# Side-chain swaps in a minibinder against a FecR domain protein

The target was a FecR protein domain-containing protein from Alphaproteobacteria.

Target sequence: MMPSRATLPPALLPALLAAASTLFGPSAAGAAGVVGRVDKVERQAVAVVEGQSRDMTPTGPVYFSDMIRTGGSSRLEAKLSDGTVLTLGEHAKLTVDEFVYKPERQGGKLGITVARGAFLFVGGKIEGPTGGNVAIRTAVGTLGVRGTTVWGGPIDGGFGVLVLDGLVTVNTPRGRVTLRKGEGTMVYSGRAPQKAAPWPEDRTKRAVATISFTPGR

Starting minibinder sequence: NSKGKTKEELVDEFKKKIEEQDFSGLSDDEKDDVFENVAFDFMIEYGLLSGEKYKKYTKLFTEYWEEYKKR

Predicted structure:
Amino acid sequence: MMPSRATLPPALLPALLAAASTLFGPSAAGAAGVVGRVDKVERQAVAVVEGQSRDMTPTGPVYFSDMIRTGGSSRLEAKLSDGTVLTLGEHAKLTVDEFVYKPERQGGKLGITVARGAFLFVGGKIEGPTGGNVAIRTAVGTLGVRGTTVWGGPIDGGFGVLVLDGLVTVNTPRGRVTLRKGEGTMVYSGRAPQKAAPWPEDRTKRAVATISFTPGR
Amino acid sequence: NSKGKTKEELVDEFKKKIEEQDFSGLSDDEKDDVFENVAFDFMIEYGLLSGEKYKKYTKLFTEYWEEYKKR
């Protein structure tokens, strides 16, 4: 059956491979690898790269260093290759600016910058149970996470952090607080994070609403 | 799509959107947040997010905003 597979002459195969390398040339795909996929979008979300935008639609890619933006009344949920789930509320800006994940090996790195808006983070395999592999950078400071589901965003005139599961350390220039499941903090301008405490039910409901999709969608 | 409007018409419409906002009592950072929201939503509405249009209109609206803040 070898002859029925009609092979190219040996000299053409090397030339085709060399031509293939020129046909494939340097491409943007090699510079900004895929780190995840979009699961859901409500209203409008885009990725901005070098001043140009790409619509973000379900099943579409999330690339390393994409600046993800959402419009008014908008939501985005994306799943990273390690199983991390990111949900963005309206008028958000988020970048995945560190992503090292190899399923066959221990460890990894995930760096996320949330420059604006509310978010929900559900940790994946990079986070793992030991902590130290994930940093979430926000306008007020850096969140270190361990086994975590965490909400962060503007609320009640400050920046709120609410831990739905796991453990979060909130590090700011003015101080540090550790939050466990069911606890939150507020960070107001010029002040240390408030001591860990359960949030009032109304605040918790409003926080969850910022990243909730319309039912039935 | 720009809904058939010229650059000048789009800039004038954007200026009107900014002038409709109530900036009283806002910090400088809060004013910038309002600008960014209005500009981004405007660019969605008029189809200005794609390609060279995003870069062009981001620059034009930002230049106007920086001048507006000096008033």

Every structure and outcome here was computed, and none was measured at the bench.

## Trial 1: I44F

We began in the binder's second helix, where Ile44, resting against the target's Gln44, became phenylalanine. The swap was predicted to be deleterious. No reliable binding arrangement emerged, so the contacts could not explain why the larger ring fared worse in this design.

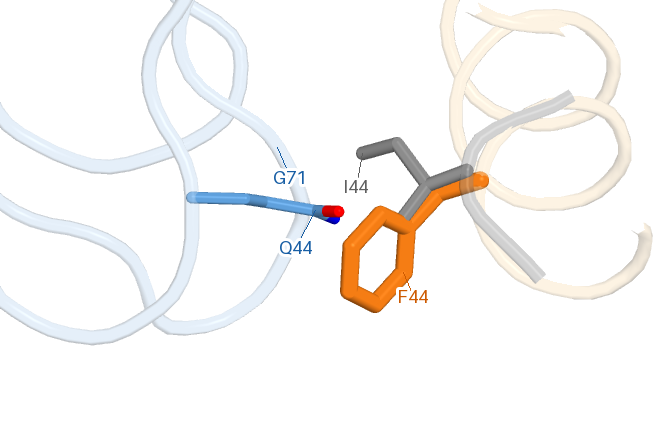
I44F beside target Gln44 and Gly71, with the old side chain gray, the new one orange and target residues blue. The close-ups each come from a single predicted structure, whose polar contacts are dashed; the description keeps to bonds found in a majority of the models.

## Trial 2: D33Q/D41Y

Next, two binder aspartates became glutamine and tyrosine. Asp33 had made a salt bridge and a backbone hydrogen bond with target Arg116, while Asp41 had hydrogen-bonded to target His91 and the Gly72 backbone. The pair ranked far lower, and its placement was uncertain. Losing carboxylates beside these polar partners was a plausible cause, though either swap could have been responsible.

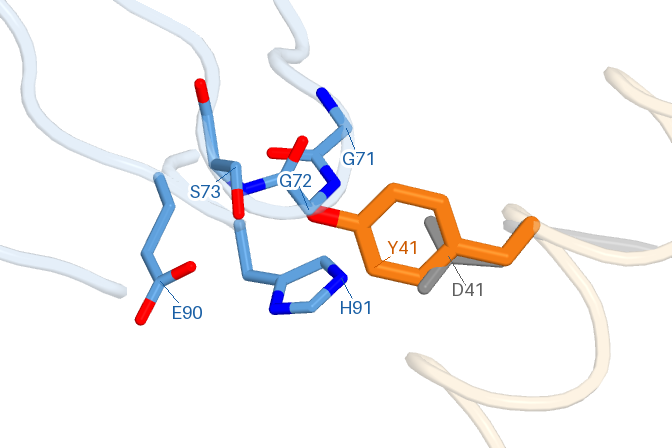
D41Y overlaid on the earlier pose, near target Gly72, Glu90 and His91.

## Trial 3: D33W/E36S

Here the binder's Asp33, paired with target Arg116, became tryptophan. Its Glu36, which formed salt bridges with target Arg69, Lys93 and Arg116, became serine. Together they were predicted to diminish binding sharply. The complex was too uncertain to read, but removing two negative charges probably left that basic patch poorly matched.

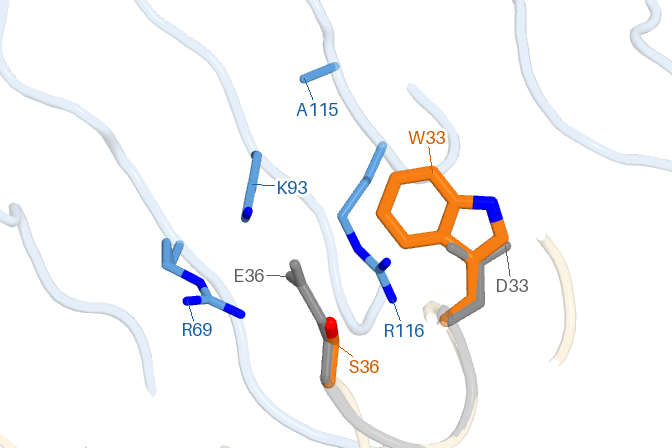
D33W/E36S on the earlier pose, with target Arg69, Lys93 and Arg116.

## Trial 4: D41T

What about changing the binder's Asp41 alone? Threonine replaced it opposite target Gly72 and His91, and the predicted effect was strongly deleterious, with no dependable docking. Threonine can hydrogen-bond, but it is neutral and branches close to the backbone, so the site seemed to need aspartate's charge or reach.

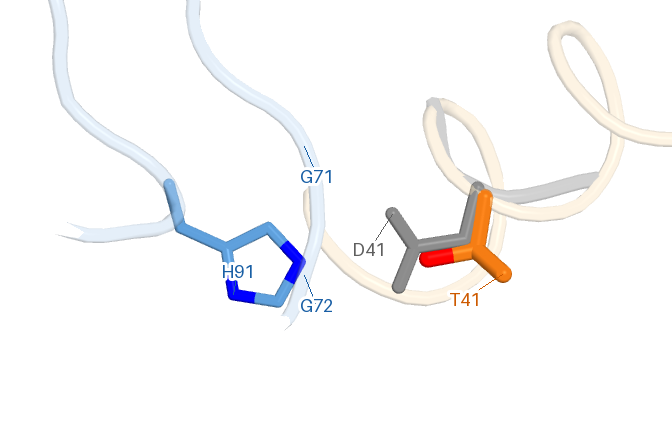
D41T on the earlier pose, beside target Gly71, Gly72 and His91.

## Trial 5: S50Q

Out in the loop after the second helix, binder Ser50 only grazed target Ser53. Swapping it for glutamine was predicted to be neutral, and the starting sequence remained the best design so far. The longer side chain brushed target Ser53 and Asp55, apparently too lightly to matter.

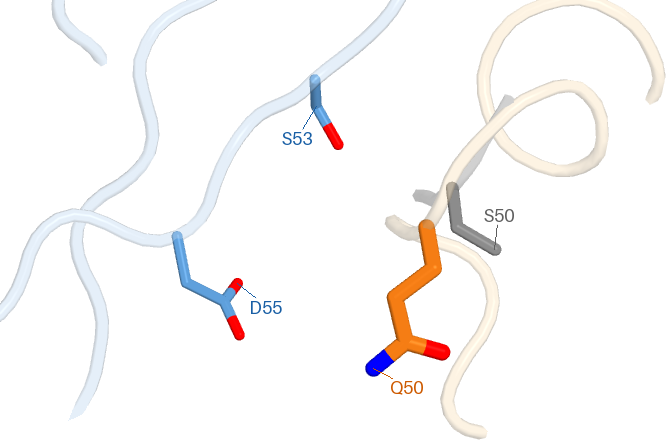
S50Q with target Ser53 and Asp55.

## Trial 6: F40Q

Back on the second helix, binder Phe40 lay across target Val46, Arg69, Thr70 and Gly71. With glutamine in its place, the design ranked much lower and could not be positioned reliably. A flexible, polar amide was presumably a poor substitute for a flat ring covering this largely strand-built surface.

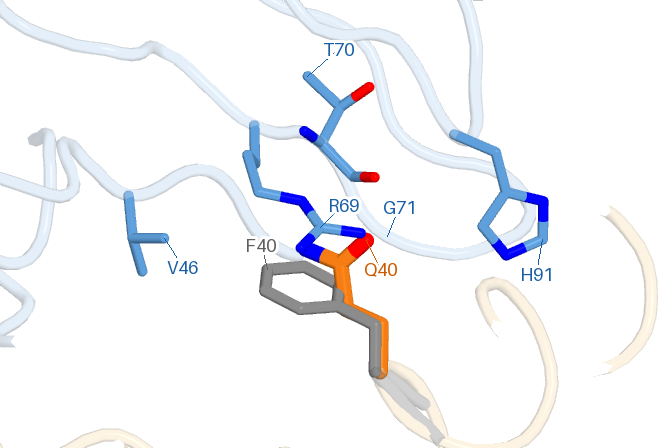
F40Q on the earlier pose, with target Val46, Arg69, Thr70 and Gly71.

## Trial 7: D33A/I44N

This trial put alanine at binder Asp33, the partner of target Arg116, and asparagine at binder Ile44, next to target Gln44. The combination was predicted to be beneficial and became the best design so far.

Ala33 still packed against Arg116, and Asn44 against Gln44. Elsewhere, binder Phe40 reached target Gln44, and binder Gly51 gained a backbone hydrogen bond to target Ser53. Binder Glu36 traded its salt bridge with target Arg69 for a backbone hydrogen bond, while binder Asn37 lost its hydrogen bond to Arg116. Neither swap could be credited alone, but the Asp33 salt bridge looked dispensable.

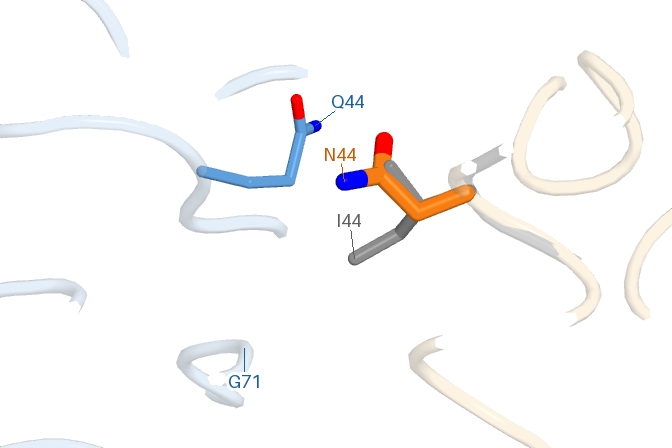
I44N beside target Gln44 and Gly71.

## Trial 8: L49T/G51P

With D33A/I44N carried forward, the binder's loop took threonine at Leu49 and proline at Gly51. Both original residues had made backbone hydrogen bonds to target Ser53, and the leucine also touched target Gln44. Predicted binding diminished greatly, leaving no trustworthy complex. Proline lacks an amide hydrogen and restricts the backbone, so it may have disrupted that pairing, although threonine could have contributed.

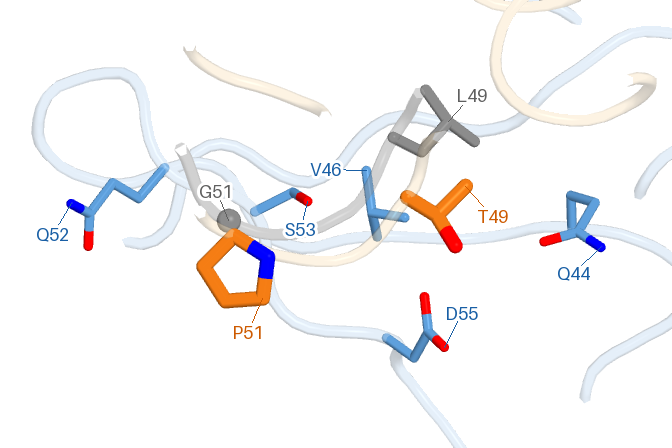
L49T/G51P with target Gln44, Val46 and Ser53.

## Trial 9: L49A

Now binder Leu49 alone became alanine, trimming the side chain that leaned on target Gln44. This ranked higher and was carried forward. Ala49 kept the backbone hydrogen bond to target Ser53, binder Ser50 gained a hydrogen bond to target Asp55, and binder Phe40 lost touch with Gln44. Position 49 seemed to work through its backbone, with a small side chain perhaps letting the loop settle.

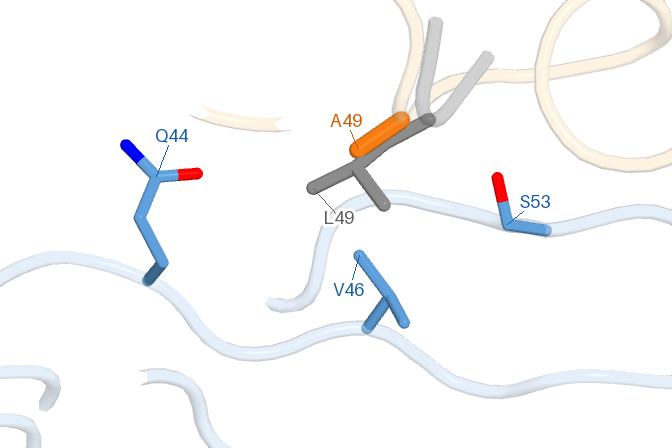
L49A with target Gln44, Val46 and Ser53.

## Trial 10: F40V

The best design so far now carried D33A/I44N/L49A, and its Phe40 still covered target Val46 and Arg69 through Gly71. Valine at that position was predicted to be highly deleterious. No clear binding mode remained, which suggested that a short hydrophobic side chain could not span the patch.

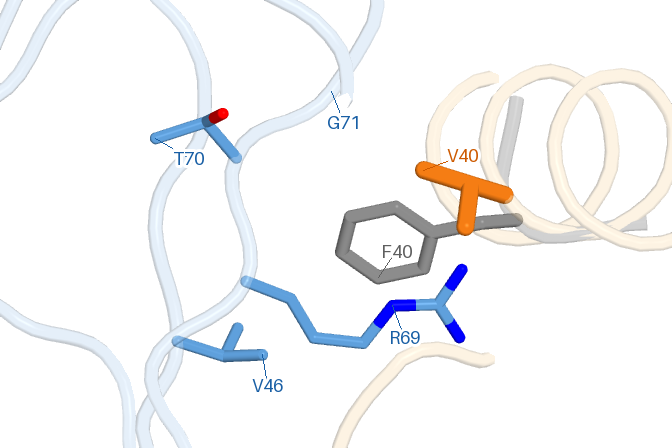
F40V on the earlier pose, facing target Val46, Arg69, Thr70 and Gly71.

## Trial 11: A49Y/Y54E

Binder Ala49, backbone-bonded to target Ser53, became tyrosine, while Tyr54 in the binder's third helix became glutamate. Tyr54 had rested on target Val48, Gly51 and Ser53 and hydrogen-bonded to target Arg69. The variant ranked far lower, without a credible docked structure. Crowding in the loop, loss of the ring at 54, or both might have been responsible.

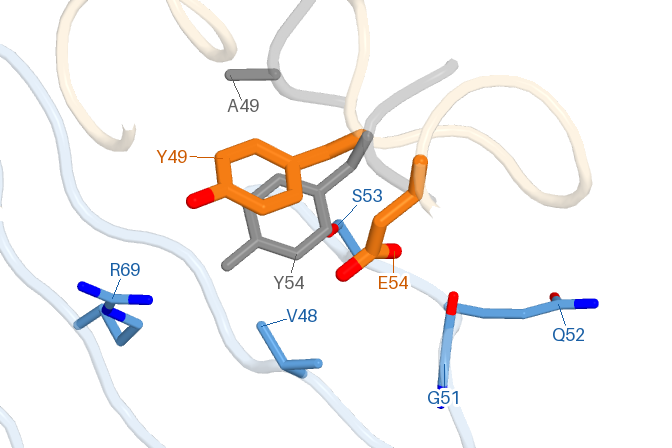
A49Y/Y54E with target Val48, Gly51, Ser53 and Arg69.

## Trial 12: F40L

How would leucine do in place of binder Phe40, against target Val46 and Arg69 through Gly71? It was predicted to diminish binding severely, and the arrangement of the chains was unresolved. Leucine comes closer to phenylalanine in size than valine does, so the ring's breadth and flatness probably mattered beyond simple hydrophobicity.

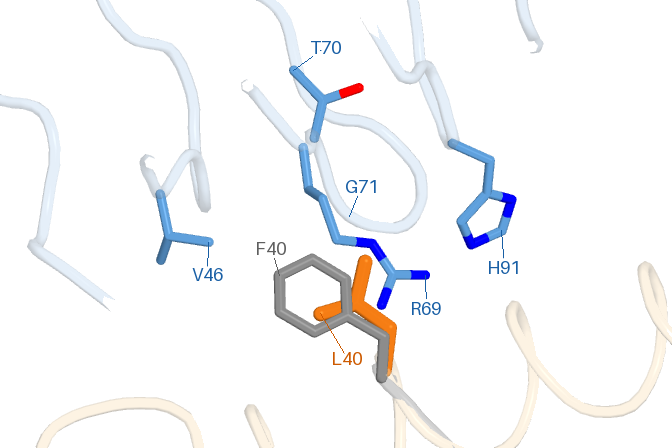
F40L on the earlier pose, near target Val46, Arg69, Thr70 and Gly71.

## Trial 13: Y54N

This time binder Tyr54 changed alone, to asparagine, where it had met target Val48, Gly51, Ser53 and Arg69. The prediction was strongly deleterious and offered no reliable contacts. Asparagine was likely too short to cover that surface and reach the arginine, a reading consistent with the earlier variant containing glutamate there.

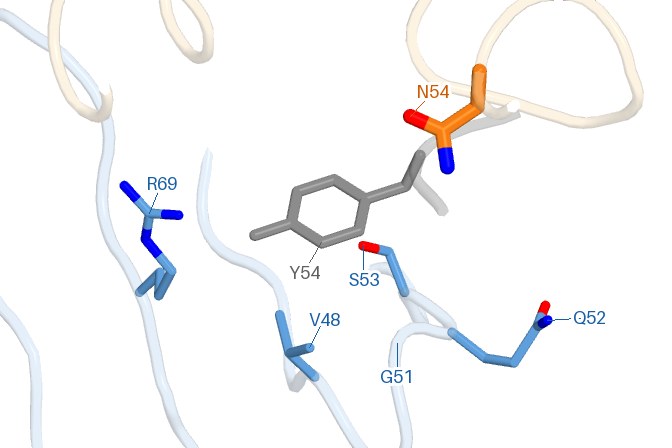
Y54N with target Val48, Gly51, Ser53 and Arg69.

## Trial 14: F40E/G51K

Two charges came in together. Glutamate replaced binder Phe40 on the patch around target Val46 and Arg69, and lysine replaced binder Gly51, whose backbone paired with target Ser53. The design ranked much lower, with its placement in doubt. Ring loss could have sufficed, given the other swaps at 40, so the lysine's effect stayed unknown.

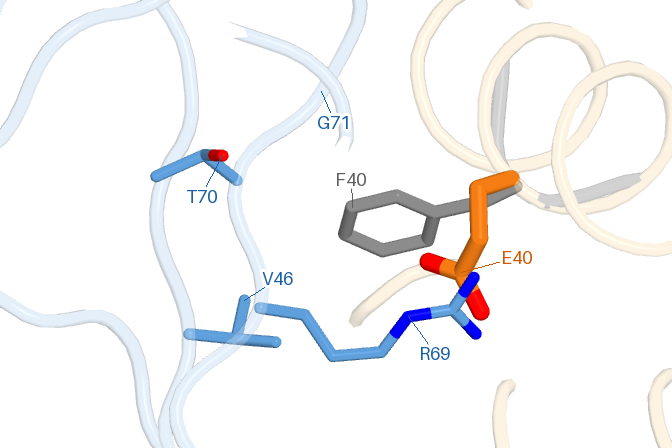
F40E on the earlier pose, opposite target Val46, Arg69, Thr70 and Gly71.

## Trial 15: K55Q

In the third helix, binder Lys55 sat against the target's Gly51. Changing it to glutamine was predicted to diminish binding. Gln55 kept that contact and even added a hydrogen bond between the two backbones, but binder Glu52 lost its packing against target Gln52. That loss may have outweighed the new bond, though the contacts gave no clear explanation.

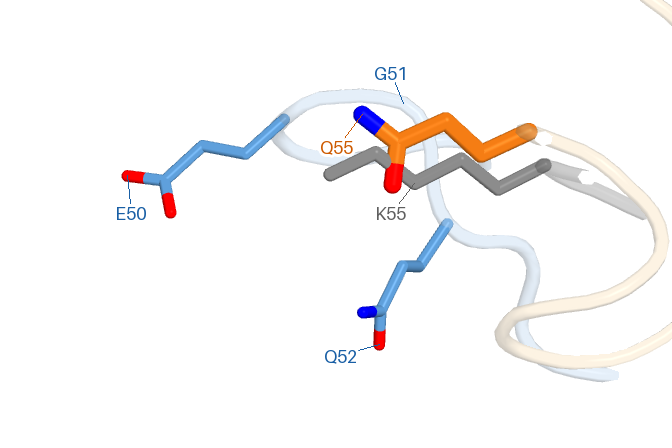
K55Q with target Glu50, Gly51 and Gln52.

## Trial 16: F40Q

Glutamine again replaced binder Phe40 over target Val46 and Arg69 through Gly71, now in the D33A/I44N/L49A background. Once more it ranked far lower and yielded no convincing complex. The intervening swaps had apparently not relieved the need for the ring.

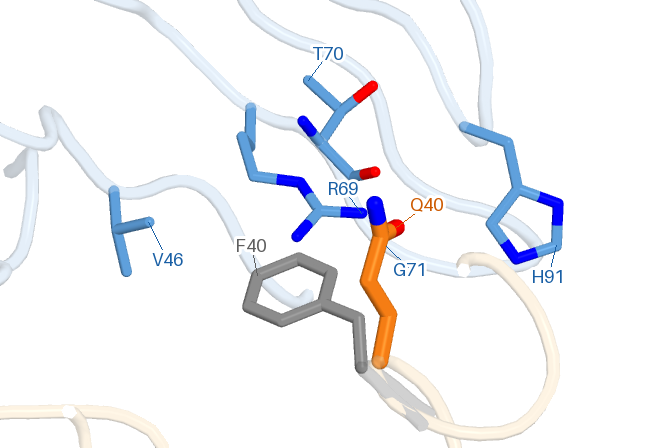
F40Q overlaid on the earlier pose, beside target Val46, Arg69, Thr70 and Gly71.

## Trial 17: N37L/D41F

Binder Asn37 and Asp41 became leucine and phenylalanine. Both had touched target His91, with Asp41 hydrogen-bonding to it and to the target's Gly72 backbone. These swaps were predicted to be severely deleterious, and the binder had no well-defined position. As in the other Asp41 variants, losing the carboxylate was a likely cause, while the leucine's share could not be separated.

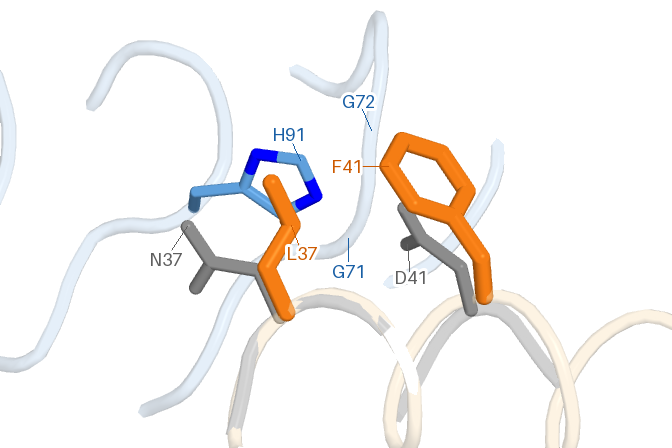
N37L/D41F on the earlier pose, with target Gly71, Gly72 and His91.

## Trial 18: N44F

We returned to binder position 44, where asparagine lay against target Gln44, and the swap was to phenylalanine. It was predicted to boost binding greatly and was kept.

The binder shifted on the target. Phe44 made a backbone hydrogen bond to Gln44 and spread over target Gln44, Val46, Arg69, Thr70 and Gly71, while binder Phe40 left Val46. Binder Glu36 regained its salt bridge with Arg69 and lost the one with target Arg116. Binder Asn37 left target His91 to touch Arg116 and hydrogen-bond to Arg69.

Remember that phenylalanine here ranked lower in the first trial. The two variants differed only by D33A/L49A, so one or both alanines may have allowed the shift that seated two rings on the target.

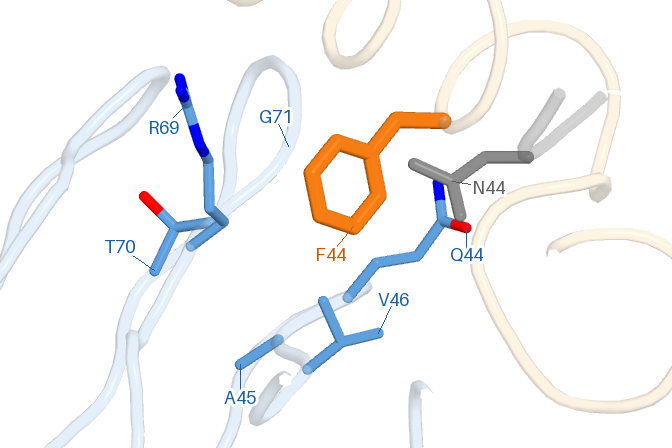
N44F with target Gln44, Val46, Arg69, Thr70 and Gly71.

## D33A/I44F/L49A and what the target wanted

The best design overall carried D33A/I44F/L49A and ranked far higher than the start, with a confidently predicted interface.

Final sequence: NSKGKTKEELVDEFKKKIEEQDFSGLSDDEKDAVFENVAFDFMFEYGLASGEKYKKYTKLFTEYWEEYKKR

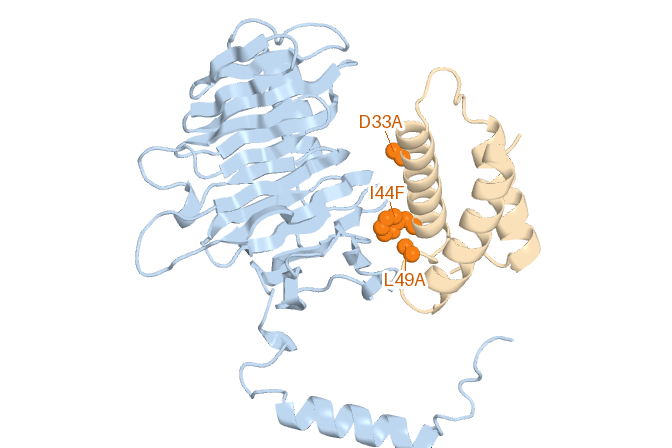
The whole final complex, with the target pale blue, the binder pale orange and the D33A/I44F/L49A side chains as orange spheres.

So what did the predictions favor? First came aromatic rings across the target's strands. Binder Phe44 took over the patch around target Val46 and Gly71, Phe40 ended up on target Val48, Met67 and Arg69, and Tyr54 lay on target Val48, Gln52 and Ser53.

Second came carboxylates beside those rings. Binder Glu36 paired with target Arg69 and Lys93, although it was never changed alone, and binder Asp41 engaged target His91 and Arg116. Third came a loop of small residues, with binder Ala49 and Gly51 bonding through their backbones to target Ser53, and Ser50 reaching target Asp55.

The predictions argued against aliphatic or polar replacements for binder Phe40, shortening Tyr54, removing the Asp41 carboxylate and putting glutamine at 55. Proline in the loop was suspect, but never isolated. They favored phenylalanine at 44 only in the design with alanines at 33 and 49, so a swap's predicted value depended on the sequence around it.